# Helix by Helix: A Minibinder on a Panacea-Domain Protein

The target is an antitoxin SocA-like Panacea domain-containing protein from Gammaproteobacteria; the chain used here may be only one domain of it. The binder is a helical minibinder of 78 residues. Every structure and every change in binding described below is computed, not measured at the bench, so whether any of these designs really binds is unknown.

Target sequence: MTHKALSVAAAMLEKARDRNIYLTPMQLLKLVYIAHGWTLGLLSRPLVDDDVEAWRYGPVIPAVYHAVKHYRDSPVSRIDTATPAHLDPEEADIVDQVLTIYGDKNGIMLSSITHQPNTPWDKTWRSFGKNAVISNDVIEAHYASLYEKSKPQETSPA

Starting binder sequence: MTKKEFMELIVEEAKKVKTEEELKKLKEKVKSKIRSMSSSPIVQDPLNTVDHLDPAQLAYFVVLYFGTDKDLKDFLNQ

The predicted pose of the binder on its target:
Amino acid sequence: MTHKALSVAAAMLEKARDRNIYLTPMQLLKLVYIAHGWTLGLLSRPLVDDDVEAWRYGPVIPAVYHAVKHYRDSPVSRIDTATPAHLDPEEADIVDQVLTIYGDKNGIMLSSITHQPNTPWDKTWRSFGKNAVISNDVIEAHYASLYEKSKPQETSPA
Amino acid sequence: MTKKEFMELIVEEAKKVKTEEELKKLKEKVKSKIRSMSSSPIVQDPLNTVDHLDPAQLAYFVVLYFGTDKDLKDFLNQ
């Protein structure tokens, strides 16, 4: 089951607040994308049903950007147009881990890791240019590959 | 050692790197620190990023990953 990105962002803010983490628009935007990527890579299904676009400074979900850009560099307190998504246990676990690992990283760090060569952003940017949709297939392949690299290397036969 | 002390150590050691072997050892220090903070597969993204960095990029990365916003400002103003 997929969710609206704004509802996932609202759930992210709720979970962040419980951790005393206060997210700027850039942090929130990137964390929602990262959670979507790991959901694709770990669960083979999308977290959000919104399009992800390749913008100059990395992947963006435009609905989230527009909803929170008025906060500028200040913490986002709420998303007025959405209620927090009801995440299932696997989705919630991924969002919780994303917050635990990345919730204290500033937006520059988060943009940097999603903006590297050969990322879904880079492949889309180089092939189709700015504002092009980054397909879920490209995102899934990338995060699935990262997951495979995270596994203990198989020991050679002794 | 604090995160700030670790960050400062790596920044200084990156300036002294002369060989690929020295860079590989420095990268392993950074990756080991990241792994010590979490066993989640989600840390594989920054681990993979570290593998592709040159010494200057590695210094910048550890400031971004371990430092505060003030540390980043200070680093960029040097």
């Amino acid at each position: 089951m997929t969710h609206k990105a704004l509802s996932v962002a609202a759930a992210m803010l709720e979970k962040a607040r419980d951790r005393n983490i206060y997210l700027t628009p850039m942090q929130l935007l990137k964390l929602v994308y990262i959670a979507h990527g790991w959901t694709l890579g770990l669960l083979s299904r999308p977290l959000v049903d919104d399009d992800v676009e390749a913008w100059r400074y990395g992947p963006v979900i435009p609905a989230v950007y527009h909803a929170v850009k008025h906060y500028r560099d200040s913490p986002v307190s709420r998303i007025d147009t959405a209620t927090p998504a009801h995440l299932d246990p696997e989705e919630a676990d991924i969002v919780d881990q994303v917050l635990t690992i990345y919730g204290d990283k500033n937006g520059i760090m988060l943009s940097s890791i999603t903006h590297q060569p050969n990322t879904p952003w880079d492949k889309t940017w180089r092939s189709f240019g700015k504002n092009a949709v980054i397909s879920n297939d490209v995102i899934e392949a990338h995060y699935a590959s990262l997951y495979e690299k995270s596994k203990p290397q198989e020991t050679s036969p002794a | 050692m604090t995160k700030k002390e670790f960050m400062e150590l790596i920044v200084e050691e990156a300036k002294k790197v002369k060989t690929e072997e020295e860079l590989k050892k420095l990268k392993e220090k950074v990756k080991s620190k990241i792994r010590s903070m979490s066993s989640s597969p989600i840390v594989q993204d920054p681990l993979n990023t570290v593998d592709h960095l040159d010494p200057a990029q590695l210094a910048y990365f550890v400031v971004l990953y371990f430092g505060t916003d003030k540390d980043l400002k200070d680093f960029l103003n040097q």

The starting design sits on a largely helical surface of the target, and helix 3 supplies much of its contact. At the start of that helix, the binder's I42 packs against the target's W38, Q97, I101 and Y102, and its backbone hydrogen-bonds to Y102. Just before it, in a loop, S40 hydrogen-bonds to the target's Q97. P41 meets Y147, V43 meets I101, and Q44, D45 and N48 line up near L146. Helix 4 brings a second, greasy patch: F61, L64 and Y65 gather around the target's M109, with I108 and K105 beside it. On helix 5, D69 hydrogen-bonds to the target's N106.

Each variant below is compared with the parent, the best design so far. A variant becomes the new parent only if it is predicted to bind better.

## Where helix 3 and helix 4 meet the target

The first variant is D45S/L64F. In the parent, D45 packs on the target's L146 and L64 on I108 and M109. One substitution removes a charge and shortens the side chain; the other swaps a branched aliphatic for an aromatic ring. If D45S/L64F is made, binding to the target is likely to be much poorer, so the parent stays. The model finds no pose it trusts, which leaves no new contacts to interpret. The ring may be too bulky for leucine's place, but the two substitutions are not separated.

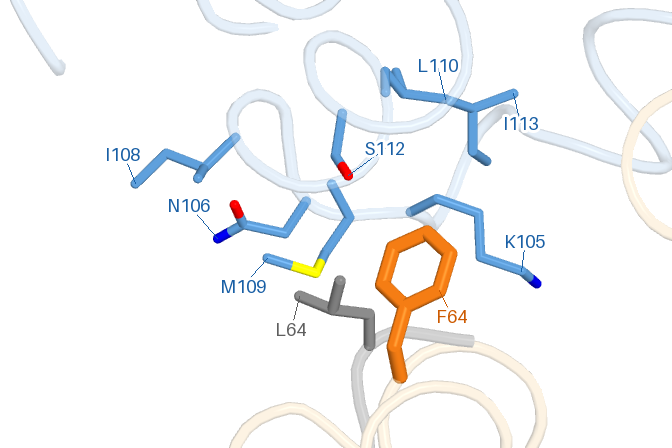
Close-up of L64F, with the old side chain in gray, the new one in orange and the target's residues, including I108 and M109, in blue. Dashes in these pictures mark polar contacts in a single prediction; the discussion ignores those that don't recur across predictions.

Next comes I42Y/Y65F. I42 holds the central position described above, and Y65 packs on the target's K105 and M109. Tyrosine is larger and carries a hydroxyl; phenylalanine is tyrosine without one. As a result of I42Y/Y65F, predicted affinity toward the target is lost, and the parent is kept. Y42 still reaches W38, Q97 and I101, adds L42 and V98 of the target, and keeps its backbone hydrogen bond, but no longer packs on Y102. F65 keeps both of its contacts. The binder's S40 loses its hydrogen bond to Q97. A likely reason is that the larger ring fits less well where isoleucine sat, though the pair cannot assign the blame.

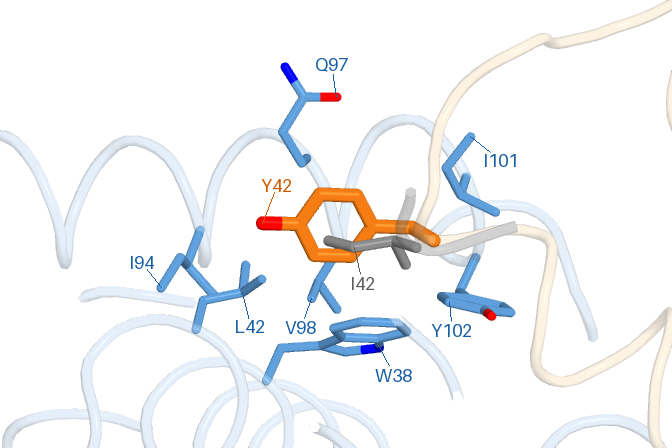
Close-up of I42Y beside the target's W38, L42, Q97, V98, I101 and Y102.

L64Y/Y65W puts larger aromatics at two neighboring positions on helix 4, where L64 covers I108 and M109 and Y65 covers K105 and M109. By the model's reckoning, L64Y/Y65W appears to compromise binding, so the parent does not change. W65 gathers extra contacts, adding I101 and Y102, while Y64 trades I108 for N106. D45 gains a hydrogen bond to Y102, but I42's backbone bond to Y102 and D69's bond to N106 both disappear. Perhaps the added bulk disturbs those polar contacts; more contact at one residue is not automatically a better interface.

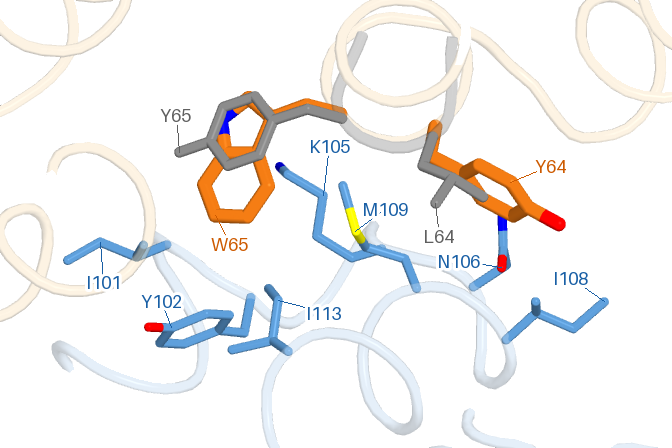
Close-up of L64Y and Y65W near the target's I101, Y102, K105, N106, I108 and M109.

## The lead-in loop and the outer helices

S38R moves to the loop ahead of helix 3. The parent's S38 makes only slight contact with the target's I101, and arginine offers far more reach plus a positive charge. With S38R, the binder may well bind the target less avidly, according to the prediction, and the parent stands. R38 does lie against T100 and I101. Neither offers a negative charge to pair with, so the likely problem is a charged group placed beside a greasy one.

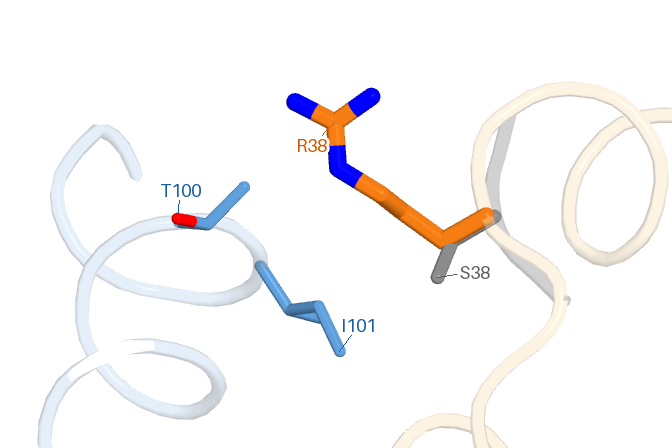
Close-up of S38R and the target's T100 and I101.

L64A/D69Y combines a cut on helix 4 with an exchange on helix 5. L64 packs on I108 and M109; D69 hydrogen-bonds to N106. If L64A/D69Y is made, binding to the target is likely to be poorer, and the parent carries on. A64 keeps M109 but loses I108, and Y69 merely grazes I108 without the bond to N106. Alanine is probably too small to fill leucine's space, but the change at 69 may share the cost.

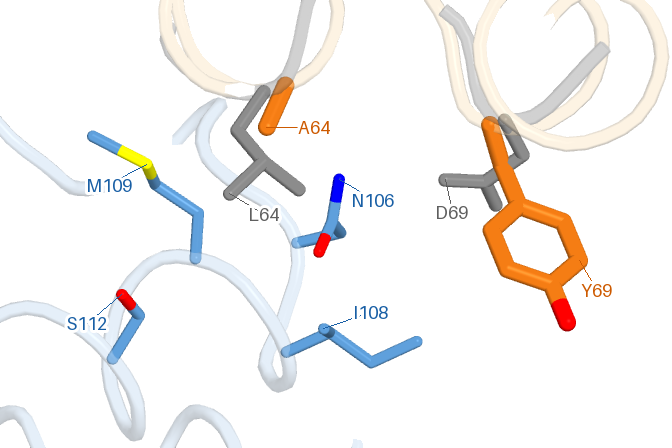
Close-up of L64A and D69Y around the target's N106, I108 and M109.

P46M replaces a rigid ring on helix 3 with a long, flexible chain. P46 packs on the target's Y102. As a result of P46M, affinity toward the target is predicted to be lost; the parent remains. M46 holds on to Y102 and adds I113, while D69 drops its hydrogen bond to N106. The contacts do not clearly explain the result. Methionine's flexibility, which has to be restrained on binding, is one possibility.

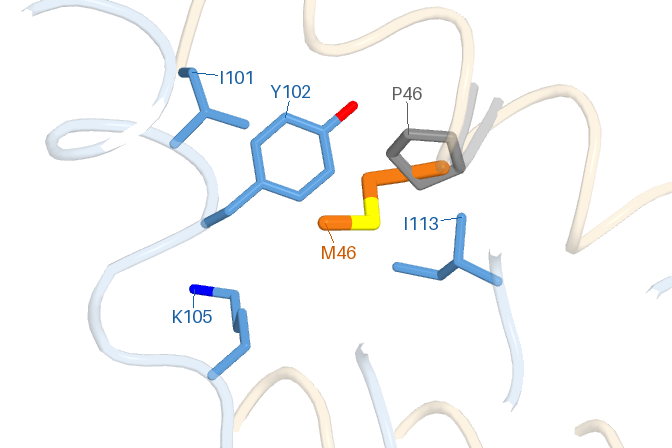
Close-up of P46M near the target's Y102 and I113.

Y60W/F61Y alters two aromatics on helix 4. Y60 only brushes the target's I108, whereas F61 packs on M109. In the prediction, Y60W/F61Y appears to compromise binding severely, so neither substitution is carried forward. W60 has no lasting contact with the target, and Y61 leaves M109 for I113. D69's bond to N106 is lost too. The added hydroxyl at 61 may sit poorly in greasy surroundings, although Y60W could also contribute.

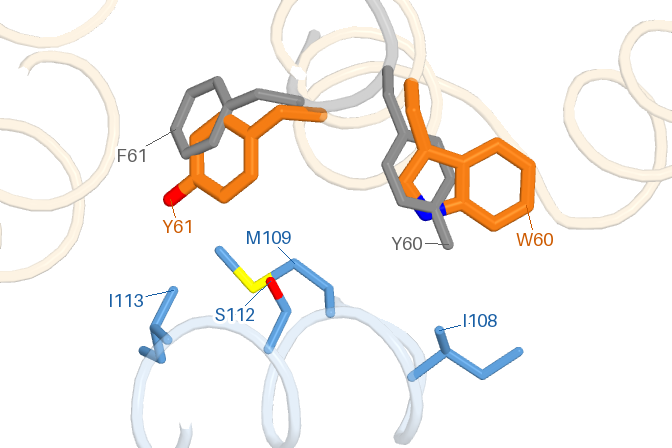
Close-up of Y60W and F61Y with the target's I108, M109 and I113.

## Position 64 and the polar side of helix 3

L64R changes position 64 alone, exchanging a greasy side chain that covers I108 and M109 for a long, charged one. With L64R, the binder is expected to bind the target less avidly, and L64 stays in the parent. R64 keeps M109 and gains a hydrogen bond to S112, but gives up I108. The new bond probably fails to repay the cost of putting a charge against a hydrophobic patch.

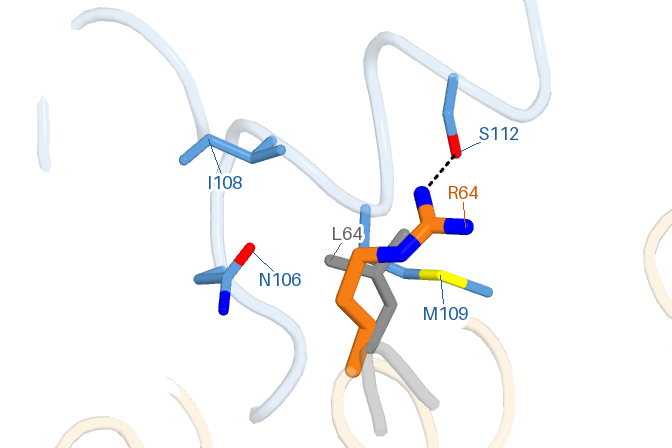
Close-up of L64R beside the target's I108, M109 and S112.

D45E/L64Y lengthens the acid on helix 3 and again places tyrosine at 64. In the parent, D45 packs on L146 and L64 on I108 and M109. If D45E/L64Y is made, binding to the target is likely to be much poorer, so the parent is unchanged. Yet E45 gains hydrogen bonds to Y102 and Y143 and packs on I113, Y143 and L146, while Y64 keeps both of leucine's partners. Only D69's bond to N106 goes missing. The contact picture does not explain a drop this large, and the two substitutions remain entangled.

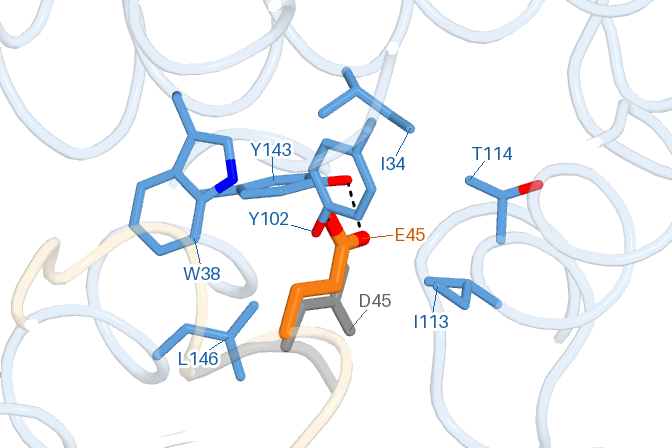
Close-up of D45E among the target's Y102, I113, Y143 and L146.

N48Q/L64M makes two quieter exchanges. N48 packs on the target's L146 and hydrogen-bonds to K149; glutamine has the same amide on a longer chain. Methionine is greasy like leucine, but unbranched. As a result of N48Q/L64M, much of the predicted affinity toward the target is lost, and the parent holds. Q48 reproduces both of asparagine's contacts. M64 keeps M109 but exchanges I108 for S112. Weaker greasy packing at 64 is a plausible part of the loss, though the pair does not prove it.

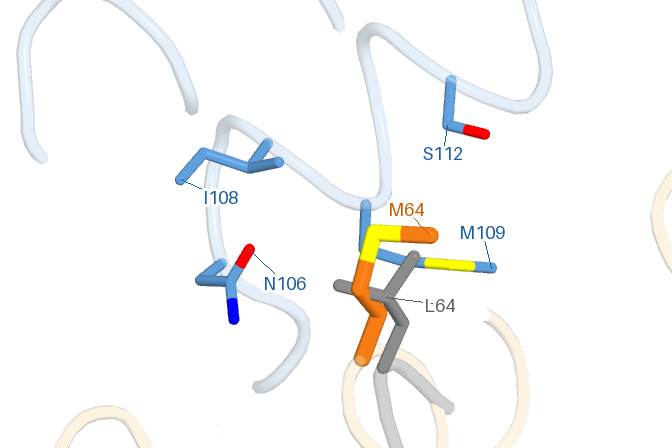
Close-up of L64M near the target's I108, M109 and S112.

## The far end of helix 3 and back to the loop

H52N lies farther along helix 3, where the parent's H52 makes no lasting contact with the target. Asparagine is smaller and carries an amide. Per the model, H52N appears to boost binding, and this variant becomes the new parent. N52 hydrogen-bonds to the target's Q116, and nearby T49 now also packs on I113. D69 loses its bond to N106. Pairing one amide with another is a likely source of the gain.

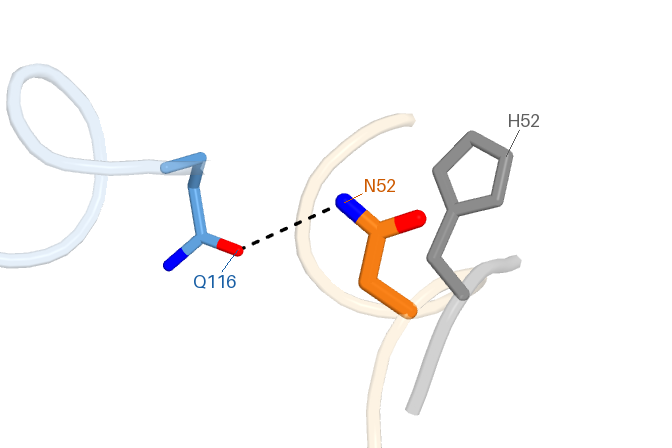
Close-up of H52N and the target's Q116.

With N52 in place, S38G returns to the lead-in loop and removes the small side chain that grazes I101. With S38G, the binder may well bind the target far less avidly in the model's view, so S38 stays. G38 touches nothing steadily, and contacts farther away vanish as well: D45 with I113, and N52 with Q116. Glycine is the most flexible residue, so a looser loop is a reasonable suspect.

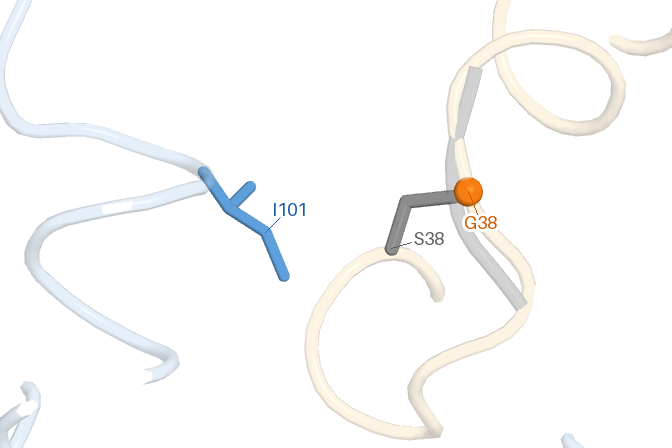
Close-up of S38G near the target's I101.

S40D also falls in this loop. The parent's S40 hydrogen-bonds to the target's Q97, and aspartate brings a negative charge in its place. If S40D is made, binding to the target is likely to be much poorer, and the parent keeps its serine. D40 packs on Q97 and I101 but no longer hydrogen-bonds to Q97; I42 gains V98. Losing that bond while setting a charge beside isoleucine probably costs more than the added packing returns.

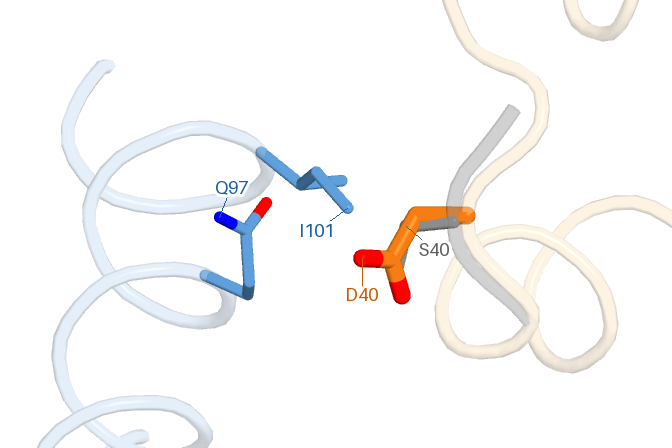
Close-up of S40D with the target's Q97 and I101.

## The middle of helix 3

Q44A/P46A trims two side chains on helix 3. Q44 packs on the target's L146, K149 and S150, and P46 on Y102. As a result of Q44A/P46A, predicted affinity toward the target is gained, and the pair is carried into the new parent. A44 keeps L146 and picks up W38. A46 gives up its packing on Y102 for a backbone hydrogen bond to the same residue. Around them, I42 adds V98, while D45 leaves L146 to pack on and hydrogen-bond to W38. Smaller side chains may permit a closer fit, but the shares of 44 and 46 are not known.

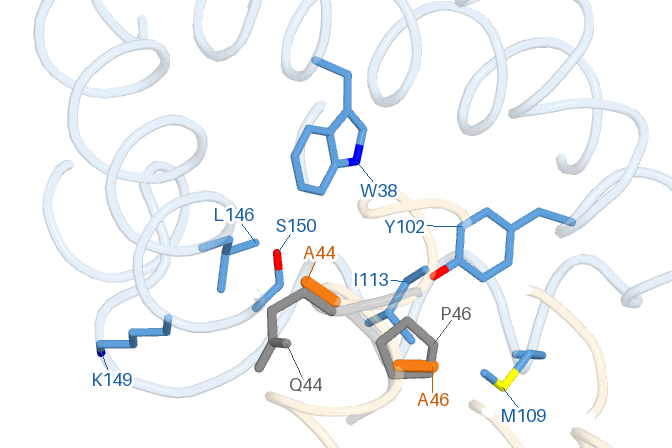
Close-up of Q44A and P46A among the target's W38, Y102, L146, K149 and S150.

A46L/F61N starts from that new parent. A46 offers its backbone bond to Y102, and F61 packs on M109. Leucine adds bulk at 46; asparagine turns a greasy position polar at 61. In the prediction, A46L/F61N appears to compromise binding badly, so both are dropped. L46 keeps the backbone bond and packs on Y102 and M109. N61 hydrogen-bonds to S112 but leaves M109, D45 loses Y102, and T49 loses I113. Replacing the ring with a polar amide is a likely cost, with the part played by A46L unresolved.

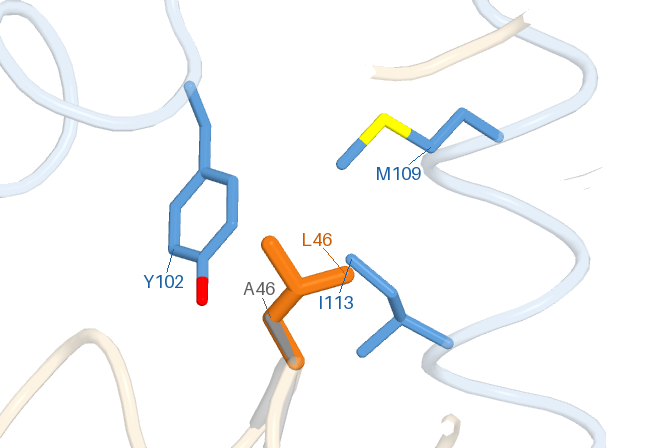
Close-up of A46L beside the target's Y102 and M109.

## Helix 2, helix 4 and the edges

R35M sits on helix 2, away from the main contacts: R35 has no lasting hold on the target. With R35M, the binder may well bind the target just as before, by the model's estimate, and the parent is retained. M35 makes no lasting contact either. That suits a position where neither charge nor greasiness meets a partner.

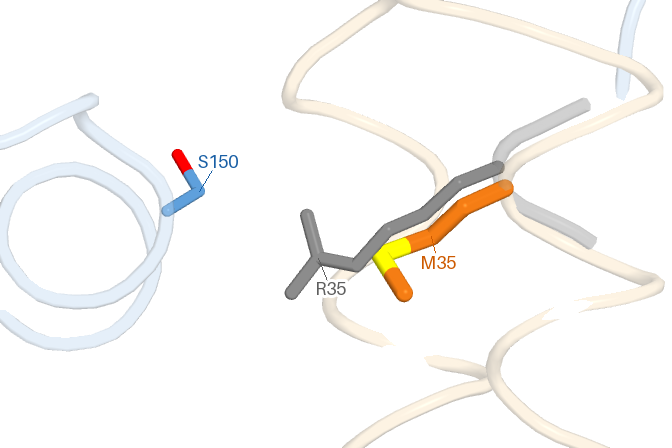
Close-up of R35M near the target's S150.

F61V tests position 61 by itself. Phenylalanine packs on the target's M109; valine is still greasy but much smaller. If F61V is made, binding to the target is likely to be much poorer, and F61 remains. V61 does not reach the target steadily, the whole pose shifts, and T49 loses I113. The missing bulk is the likeliest reason.

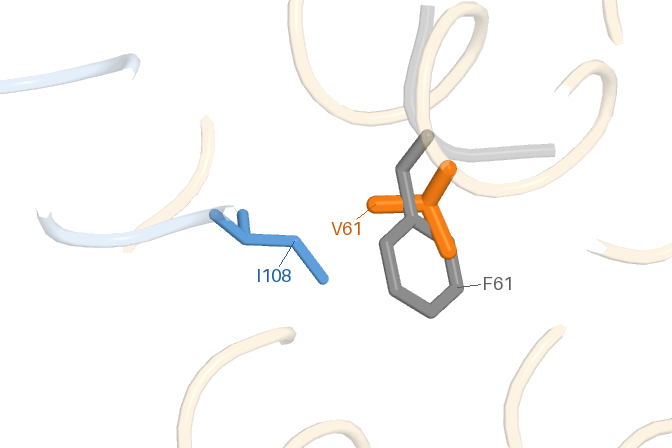
Close-up of F61V near the target's I108, with the old binder laid onto the new pose.

L64I/L72Y pairs a subtle change on helix 4 with a larger one on helix 5. L64 covers I108 and M109, while L72 only skims N106. As a result of L64I/L72Y, affinity toward the target is predicted to be lost, and the parent stays. I64 keeps M109 but not I108, and Y72 grazes I108 instead of N106. Isoleucine's different branching may fill the space less well, though L72Y may matter too.

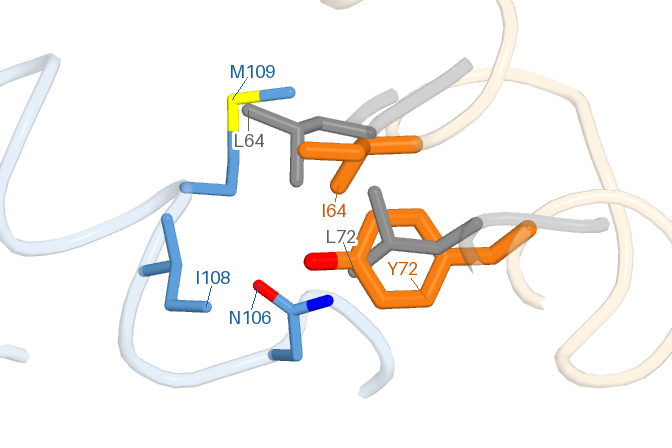
Close-up of L64I and L72Y near the target's N106, I108 and M109.

N48D/Y60L alters the polar side of helix 3 and the edge of helix 4. In the current parent, N48 packs on L146, and Y60 just brushes I108. In the model, N48D/Y60L appears to be neutral, so the parent is not replaced. D48 keeps L146 and forms a salt bridge with the target's K149, L60 loses its faint touch, and I42 gains I94. The opposite charges match, but any benefit may be small or offset by the other substitution.

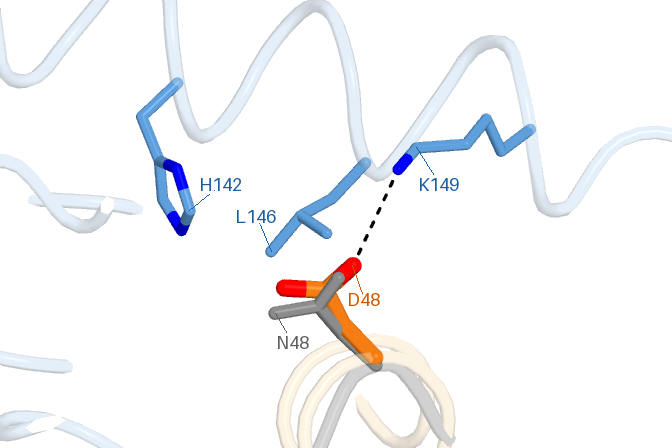
Close-up of N48D with the target's L146 and K149.

## The final interface

The overall best is the parent carrying H52N, Q44A and P46A, predicted to bind far better than the starting design.

Final binder sequence: MTKKEFMELIVEEAKKVKTEEELKKLKEKVKSKIRSMSSSPIVADALNTVDNLDPAQLAYFVVLYFGTDKDLKDFLNQ

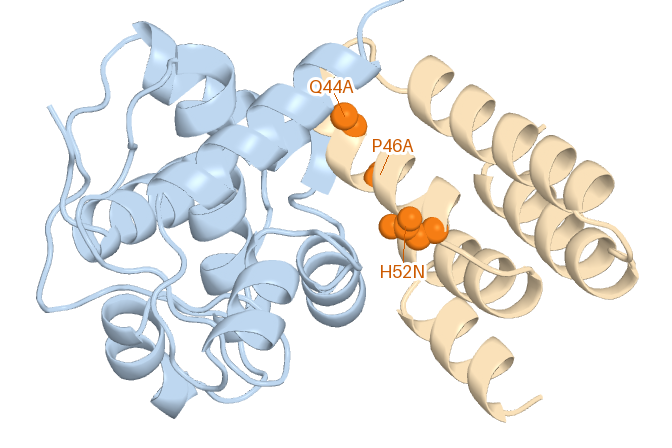
The whole final complex, with the target in pale blue, the binder in pale orange and the side chains that differ from the start as orange spheres.

## What this target wants from a binder

The predictions favor a greasy anchor on helix 4. F61 should stay a large, purely hydrophobic aromatic: valine alone is predicted to cost a great deal, and the tyrosine and asparagine variants, each paired with another substitution, also fare much worse. L64 should stay leucine, since it covers both I108 and M109. Arginine alone is poorer there; phenylalanine, tyrosine, alanine, methionine and isoleucine all sit in poorer pairs, so their separate costs are less certain. Keeping Y65 is the cautious choice, as both of its replacements were tested only in company.

On helix 3, I42 is best left as a compact aliphatic among W38, Q97, I101 and Y102, though its one replacement was also paired. Small residues at 44 and 46 are favored together. At 46, methionine in place of the original proline is poorer, and leucine in place of alanine belongs to a much poorer pair. An amide at 52 that can reach Q116 is favored on its own evidence.

In the loop, the predictions favor serine at both 38 and 40: small at 38, without glycine's freedom or arginine's charge, and able to hydrogen-bond to Q97 at 40, without aspartate's charge. Position 35 tolerates change. Position 48 seems to accept aspartate, while glutamine there remains unresolved. Position 45 is also open, because both of its substitutions came with changes at 64.

The broader lesson is to match character before counting contacts. Avoid charge or extra polarity in the patch around I108 and M109, avoid bulk where a small residue fits, and do not assume that a new hydrogen bond pays for lost hydrophobic packing.